The surface that this 65-residue minibinder covers on 2-hydroxyhepta-2,4-diene-1,7-dioate isomerase is a short helix rich in alanine and leucine, together with neighboring loops. It is largely nonpolar, with arginines at its edges.

Target sequence: MKLARFGAIGRERPALVDDNGRLRDVSSVVPTFDPTTLTAPTLAALRRLDPTDFPLVPARTRLGTPWAGISKYIGIGLNYRDHALETGAQLPTEPVVFLKAISCLSGPNDPIIRPPESTRLDWEVELGIVIGRRASHVSQADALSCVLGYCLLNDVSERGFQKDRGGGQWTKGKGCDSFGPVGPWLVTRDEVPDPAALRLWLTVNGETMQDGSTAEMVFGVAELVSHVSRFMTLMPGDLIATGTPAGVGMGKTPPRYLQPGDEVHLGIDGLGEQRQRVIDWNSGR

Starting binder: SKFRLLFQIILEEFADTGDEPEDEIDEALKELFDILKQGFSAEELERFAKEAIRRFKERRRRKRQ

A model of the two together, with the target as the first chain:
């Protein structure tokens, strides 16, 4: 199944994606998608529905995050061989783990806000892991059983805040408002048989910036879930951004950064697409 | 609607079964959807759906002994 939510911020309604790629409003059967509704029995019951029995969502309706109630947004740094090479970084011997503030989460097509003082705003197409079951000190053999599914992420970053002003911590550069577009879909694990064989891509103003493969990941899905679960309990609905391929703005020659008015367009095979306009923090003031 | 009532019963009565085998969950859900299709009243639907879930939980308890 592909799960989505649509409507105004704070009033998003649950939808299923039908066989024609259209949204079907299922708010008549569940109040929303969150950790209390994203359970094995509820998901199995949703699979028994005929989506054509439910109202079509108008094609231009705003999409929110595919589920609510996310308690942690965990990022993995330097997890692509090609990205590490372009930045001159050495490949890590274990996953580099950081957190994105929950307040950064936004819908897949919501604007990216350039914060005050930003001069190095950057993009990162990433595969997201969505946790479906509580995981604490899980083995790699058991890790995939804890995965609900996958989603497309843009790990929006401010490189000055991340690298020059972070004191060795990335939080300032990763967690600003709007830096966490999620969706359009939560895609259940059964529809993604090999998360290590997906194409990821990103364009800025129609120019290709990233075009890579999850096959370049240093640490795979099972290894990431197992590793992170040793340091914090993973809860249902928790999100892990698995890293980004080569082609970030910081890695270009010369470096290139997002400006107000730019359009970011990104996708992963089977996980849909996002499109964001960049706006300045003081636009409309 | 009767769909909303069935899903509410699933959320309230079935939520603690996340570790169960997928085939057993699917079997129980097949019974619940068969009950929905029979066009019972809301009171009858609630009674029969809760009974079906109770039987599933009893089968689960015996298998864990």
């Amino acid at each position: 199944m592909k799960l989505a939510r649509f409507g105004a911020i704070g009033r998003e309604r649950p939808a299923l994606v039908d066989d024609n790629g259209r949204l079907r409003d299922v708010s008549s059967v569940v109040p929303t998608f969150d950790p209390t509704t994203l359970t094995a029995p509820t998901l199995a019951a949703l699979r028994r529905l005929d989506p054509t029995d439910f109202p079509l969502v108008p094609a231009r309706t705003r999409l929110g995050t595919p589920w609510a109630g996310i308690s942690k947004y965990i990022g993995i740094g330097l997890n692509y061989r090609d990205h590490a090479l372009e930045t001159g970084a050495q490949l890590p011997t274990e996953p580099v783990v950081f957190l994105k503030a929950i307040s950064c989460l936004s819908g897949p097509n919501d604007p990216i806000i350039r914060p005050p003082e930003s001069t190095r705003l950057d993009w990162e197409v990433e595969l997201g892991i969505v946790i479906g079951r509580r995981a604490s000190h899980v083995s790699q053999a058991d890790a995939l059983s804890c995965v609900l599914g996958y989603c497309l992420l843009n790990d929006v970053s401010e490189r000055g805040f991340q690298k020059d002003r972070g004191g060795g911590q990335w939080t300032k550069g990763k967690g600003c408002d709007s830096f966490g577009p999620v969706g359009p879909w939560l895609v259940t694990r059964d529809e993604v048989p090999d998360p290590a064989a997906l194409r990821l891509w990103l364009t800025v103003n129609g120019e290709t910036m990233q075009d890579g493969s999850t096959a370049e990941m240093v640490f795979g899905v099972a290894e990431l879930v197992s590793h992170v679960s040793r340091f914090m309990t993973l809860m249902p609905g928790d999100l892990i951004a698995t890293g980004t391929p080569a082609g970030v703005g910081m890695g270009k020659t010369p470096p290139r950064y997002l400006q107000p008015g730019d359009e970011v367009h990104l996708g992963i095979d089977g996980l849909g697409e996002q499109r964001q306009r960049v706006i300045d923090w003081n636009s409309g003031r | 609607s009767k769909f909303r009532l069935l899903f509410q019963i699933i959320l309230e009565e079935f939520a603690d079964t996340g570790d169960e085998p997928e085939d057993e969950i699917d079997e129980a859900l097949k019974e619940l959807f068969d009950i929905l299709k029979q066009g019972f009243s809301a009171e009858e639907l609630e009674r029969f759906a809760k009974e079906a879930i109770r039987r599933f939980k009893e089968r689960r308890r015996r298998k864990r002994q």

Each step mutates the incumbent, the best design so far. All structures and outcomes are computed, and none has been confirmed by experiment.

Problem: What do I25L and L29Y do in the binder's second helix?

Solution: The pair comes out far behind in the prediction. In the incumbent, Ile25 only grazes the target, while Leu29 rests on target Ala44 and Ala45. The variant has no reliable placement. Tyrosine may be too bulky for these alanines, though I25L could also contribute.

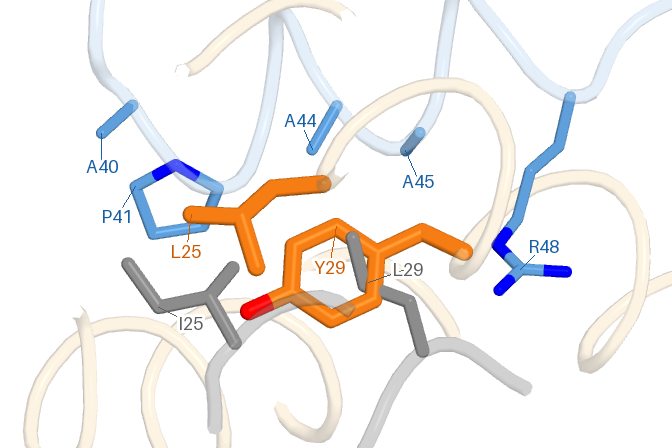
L29Y and I25L overlaid on the earlier pose near target Pro41, Ala44 and Ala45, with old side chains gray, new ones orange and target residues blue. These views use one predicted model apiece and draw its polar contacts as dashes; the discussion ignores those that don't recur across predictions.

Problem: How does L29V fare alone?

Solution: It is computed to be strongly favorable and becomes the incumbent. Valine keeps leucine's contacts with target Ala44 and Ala45 and adds Pro41. Binder Ile25 now meets target Ala40, and binder Lys30 meets target Arg48, although the first helix loses a contact and a hydrogen bond. The shorter side chain plausibly lets the second helix sit closer.

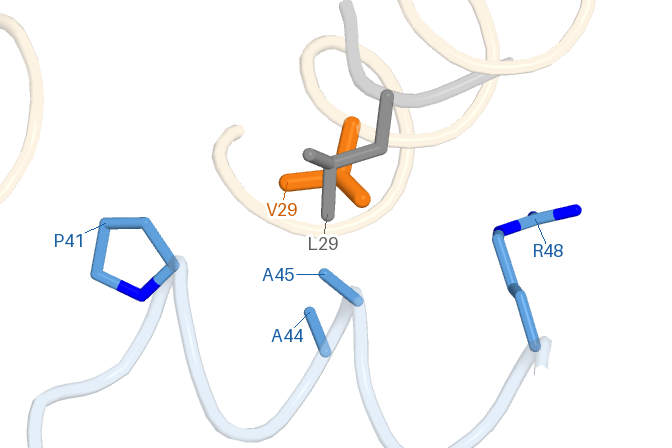
L29V beside target Pro41, Ala44, Ala45 and Arg48.

Problem: What about F3I in the first helix, with A15L in the following loop?

Solution: This variant falls far behind in the prediction and cannot be placed with confidence. Binder Phe3 lies against target Leu49, whereas Ala15 hardly reaches target Thr39. Either losing the ring or enlarging the loop residue could be responsible.

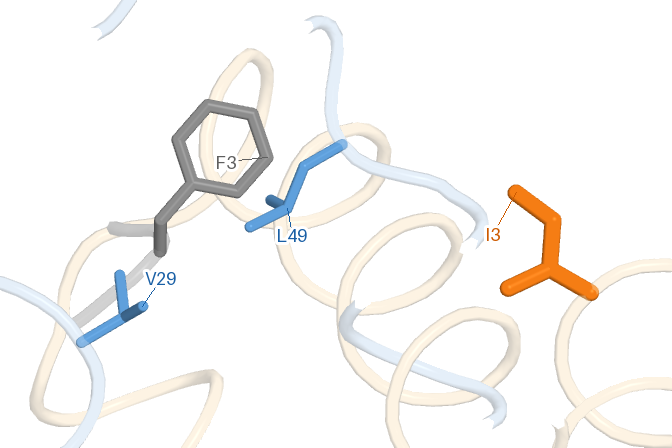
F3I overlaid on the earlier pose near target Val29 and Leu49.

Problem: What follows from V29A and K30D in the second helix?

Solution: They are computed to be highly unfavorable, leaving the pose uncertain. Alanine may be too short to replace valine against target Pro41, Ala44 and Ala45. Aspartate complements the charge of target Arg48, but lacks the long chain that Lys30 lays against it. The two effects cannot be separated.

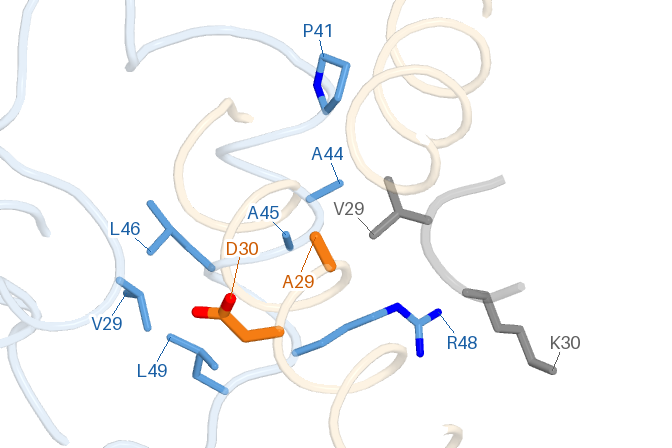
V29A and K30D overlaid on the earlier pose near target Pro41, Ala44, Ala45 and Arg48.

Problem: How does F7Y in the first helix do alongside K30N?

Solution: The prediction puts it far behind, without a dependable pose. Binder Phe7 nestles among target Val29, Val30, Ala45, Leu46 and Leu49. Burying a hydroxyl there is probably costly, though asparagine may also forfeit the contact with target Arg48.

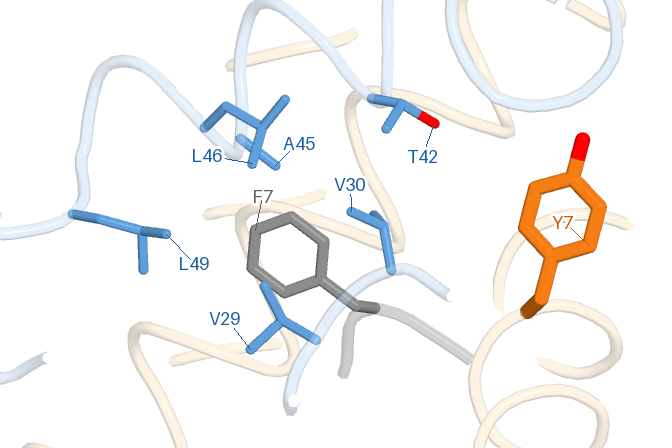
F7Y overlaid on the earlier pose among target Val29, Val30, Ala45, Leu46 and Leu49.

Problem: What happens with F14W in the first helix and D19G in the loop?

Solution: Together they are computed to be very unfavorable, and no clear pose emerges. Binder Phe14 covers target Pro41, and Asp19 brushes target Arg133. Tryptophan might crowd the proline, or glycine might loosen the loop.

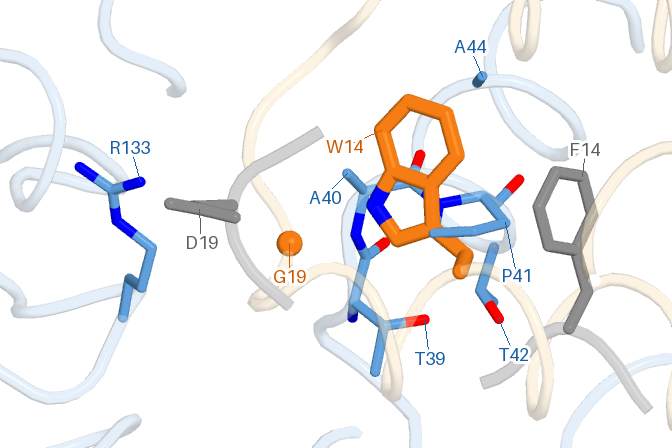
F14W and D19G overlaid on the earlier pose near target Pro41 and Arg133.

Problem: Where do F3L and F7M leave the design?

Solution: It comes out far behind in the prediction, with no trustworthy placement. Both original rings touch target Leu49, and Phe7 also fills the adjoining nonpolar patch. The replacements are hydrophobic too, which suggests that shape matters.

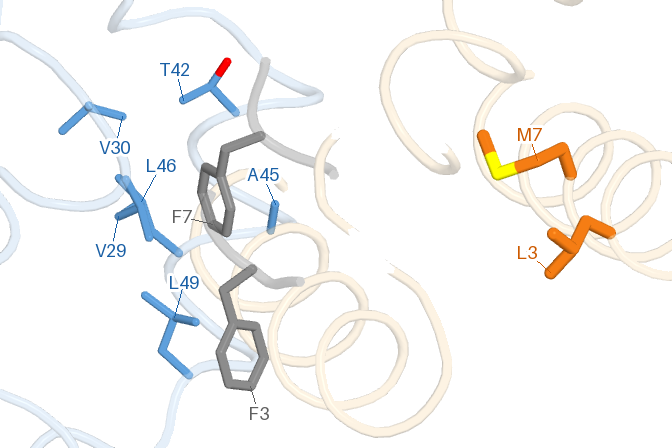
F7M and F3L overlaid on the earlier pose near target Val29, Val30, Leu46 and Leu49.

Problem: What if F7M comes with F14M?

Solution: This pairing is also computed to be strongly unfavorable, and its contacts cannot be read reliably. Flexible chains replace the rings on the target's nonpolar patch and on its Pro41. Sharing F7M with the previous step makes that mutation a suspect, without isolating it.

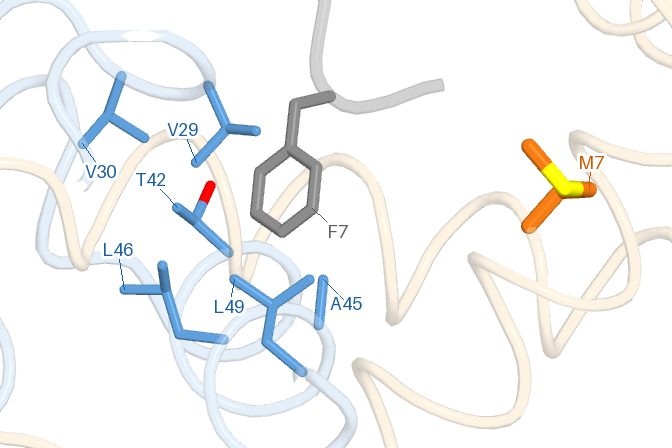
F7M overlaid on the earlier pose among target Val29, Val30, Ala45, Leu46 and Leu49.

Problem: What does F3L do by itself?

Solution: It lands far behind in the prediction and has no settled pose, so this mutation alone is enough for a large loss. The modest contact between binder Phe3 and target Leu49 does not explain an effect of that size.

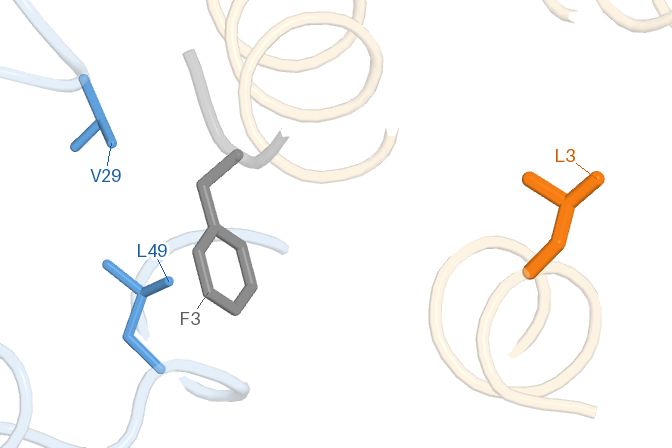
F3L overlaid on the earlier pose near target Val29 and Leu49.

Problem: How do L11I in the first helix and G18N in the loop compare with the incumbent?

Solution: They come out ahead in the prediction, and both are carried forward. Where Gly18 only skims target Arg133, Asn18 lies against Thr39 and hydrogen-bonds to the target backbone at Ala40 and Gly132. Ile11 keeps leucine's contact with target Thr37 but gives up Thr42, which binder Ile10 picks up. The new hydrogen bonds are a plausible source of the gain, but neither mutation is tested alone.

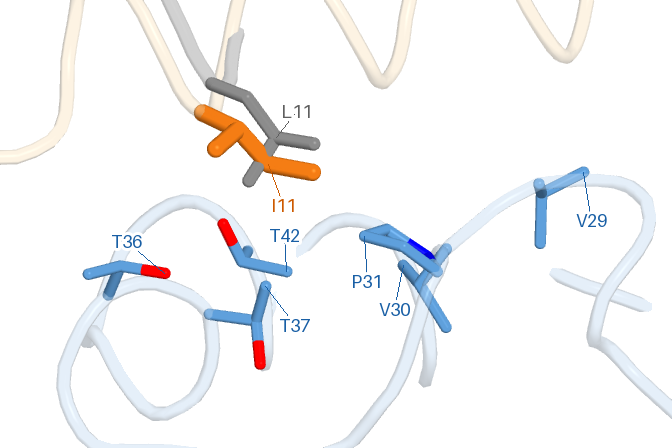
L11I near target Pro31, Thr36, Thr37 and Thr42.

Problem: What is the effect of N18Q with K30D?

Solution: It is computed to be highly unfavorable, with the binder's position unresolved. Glutamine's extra methylene could push the amide past the target backbone at Ala40 and Gly132. However, K30D, which replaces the lysine against target Arg48, also features in an earlier large loss.

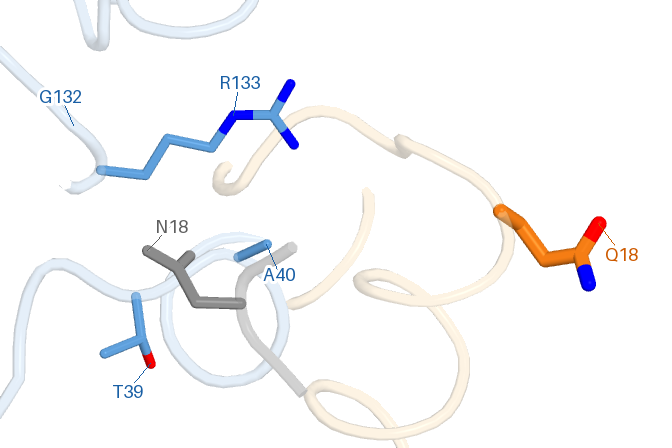
N18Q overlaid on the earlier pose near target Thr39, Ala40, Gly132 and Arg133.

Problem: How does the first helix respond to F3M and F14I?

Solution: The design drops far behind in the prediction and lacks a credible pose. The rings on target Leu49 and Pro41 are both gone. F3L already marks position 3 as sensitive, but branched isoleucine may also fit the proline poorly.

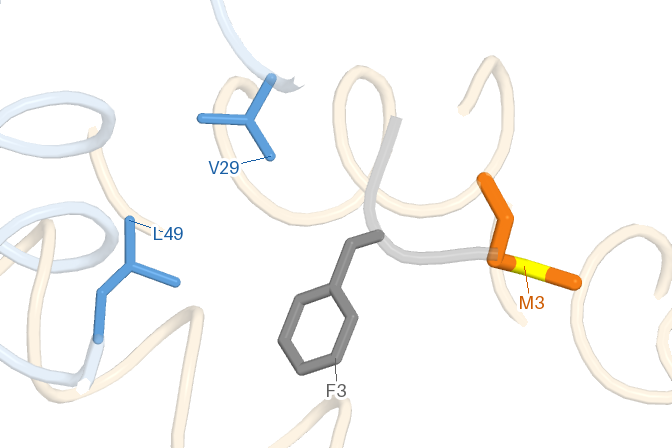
F3M overlaid on the earlier pose near target Val29 and Leu49.

Problem: What comes of F3D together with F33R in the second helix?

Solution: The combination is computed to be unfavorable. Asp3 only grazes target Val29 and Leu49, while Arg33 keeps phenylalanine's contact with target Arg48 but loses Ala45. Binder Phe7 gains target Thr42. Charged groups probably cover this nonpolar surface poorly, though the contacts do not explain why the loss is milder than with F3L on the previous incumbent.

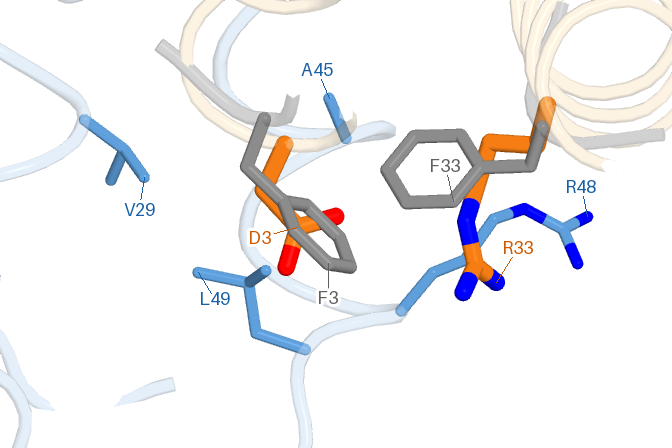
F33R and F3D near target Val29, Ala45, Arg48 and Leu49.

Problem: How does F7L fare on its own?

Solution: It comes out far behind in the prediction, and its placement is unreliable. Leucine is nonpolar, but apparently cannot span the target patch from Val29 and Val30 to Leu46 and Leu49 as the ring does. With the tyrosine and methionine variants, this points to a broad aromatic side chain without a polar tip.

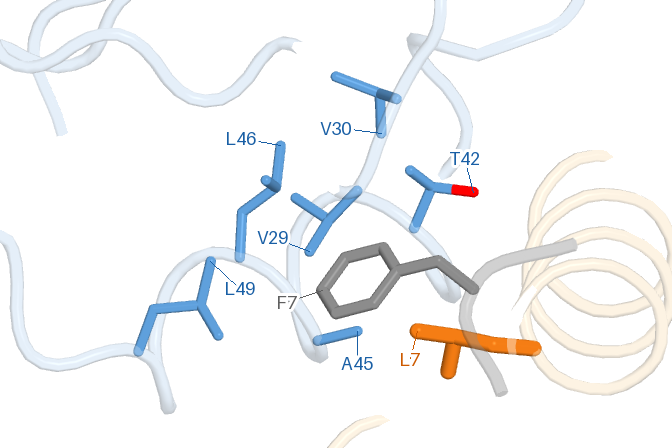
F7L overlaid on the earlier pose among target Val29, Val30, Ala45, Leu46 and Leu49.

Problem: What about F14M with F48R in the binder's third helix?

Solution: This step is computed to be favorable and supplies the new incumbent. Met14 rests on target Pro41 as phenylalanine does, binder position 48 has no steady target contact with either residue, and binder Ile10 loses target Thr42. These contacts do not account for the gain, and neither mutation can take sole credit. Methionine's acceptance here does suggest that F7M drives the loss in their earlier pairing.

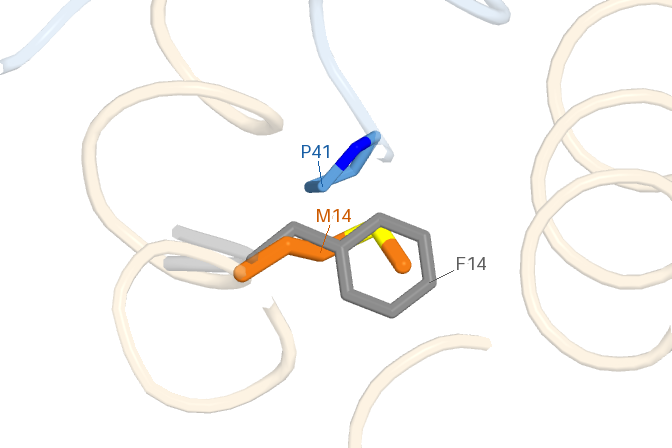
F14M beside target Pro41.

Problem: What do E22R and K30G do in the second helix?

Solution: They come out about level in the prediction, so the incumbent stays. The salt bridge from Glu22 to target Arg189 disappears, and Arg22 sits near the like charge of target Arg47. Gly30 scarcely reaches target Arg48, and binder Ile11 loses target Thr37. The even result suggests that these contacts contribute little, so lost lysine packing alone is unlikely to explain the earlier setbacks involving position 30.

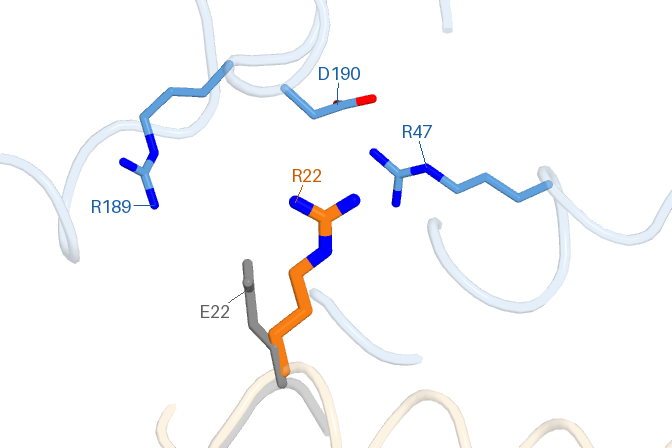
E22R near target Arg47, Arg189 and Asp190.

The best design carries L11I, F14M, G18N, L29V and F48R, and comes out far ahead of the start in the prediction, with a confidently modelled interface.

Final binder: SKFRLLFQIIIEEMADTNDEPEDEIDEAVKELFDILKQGFSAEELERRAKEAIRRFKERRRRKRQ

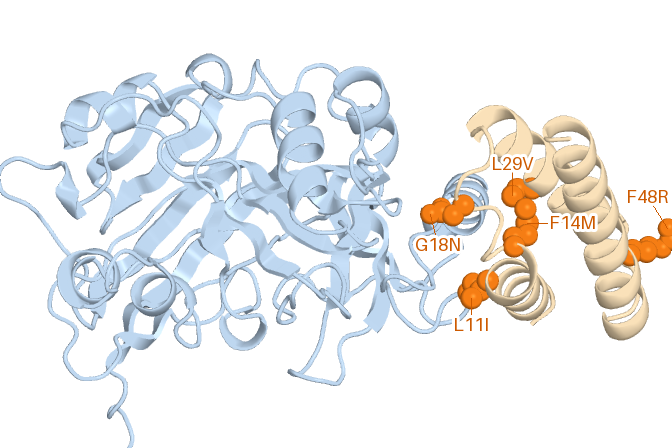
The final complex, with the target pale blue, the binder pale orange and side chains that differ from the start as orange spheres.

Against this target, the predictions favor a nonpolar face built from two helices. Binder Phe7 covers the target's valine and leucine patch, and Phe3 sits beside it on target Leu49. Even leucine is a poor substitute at either position. Position 29 favors compact valine against target Pro41, Ala44 and Ala45, while Phe33 covers target Ala45 and Arg48. Position 14 accepts methionine or phenylalanine over target Pro41. Asn18, which hydrogen-bonds to the target backbone, is favored in company with Ile11, whereas the edge contacts of Glu22 and Lys30 appear dispensable.

The predictions argue most clearly against replacing the rings at positions 3 and 7. With less certainty, because the mutations come in pairs, they also discourage tyrosine or alanine at 29, tryptophan or isoleucine at 14, glutamine at 18, aspartate at 30, and charged side chains at 3 and 33.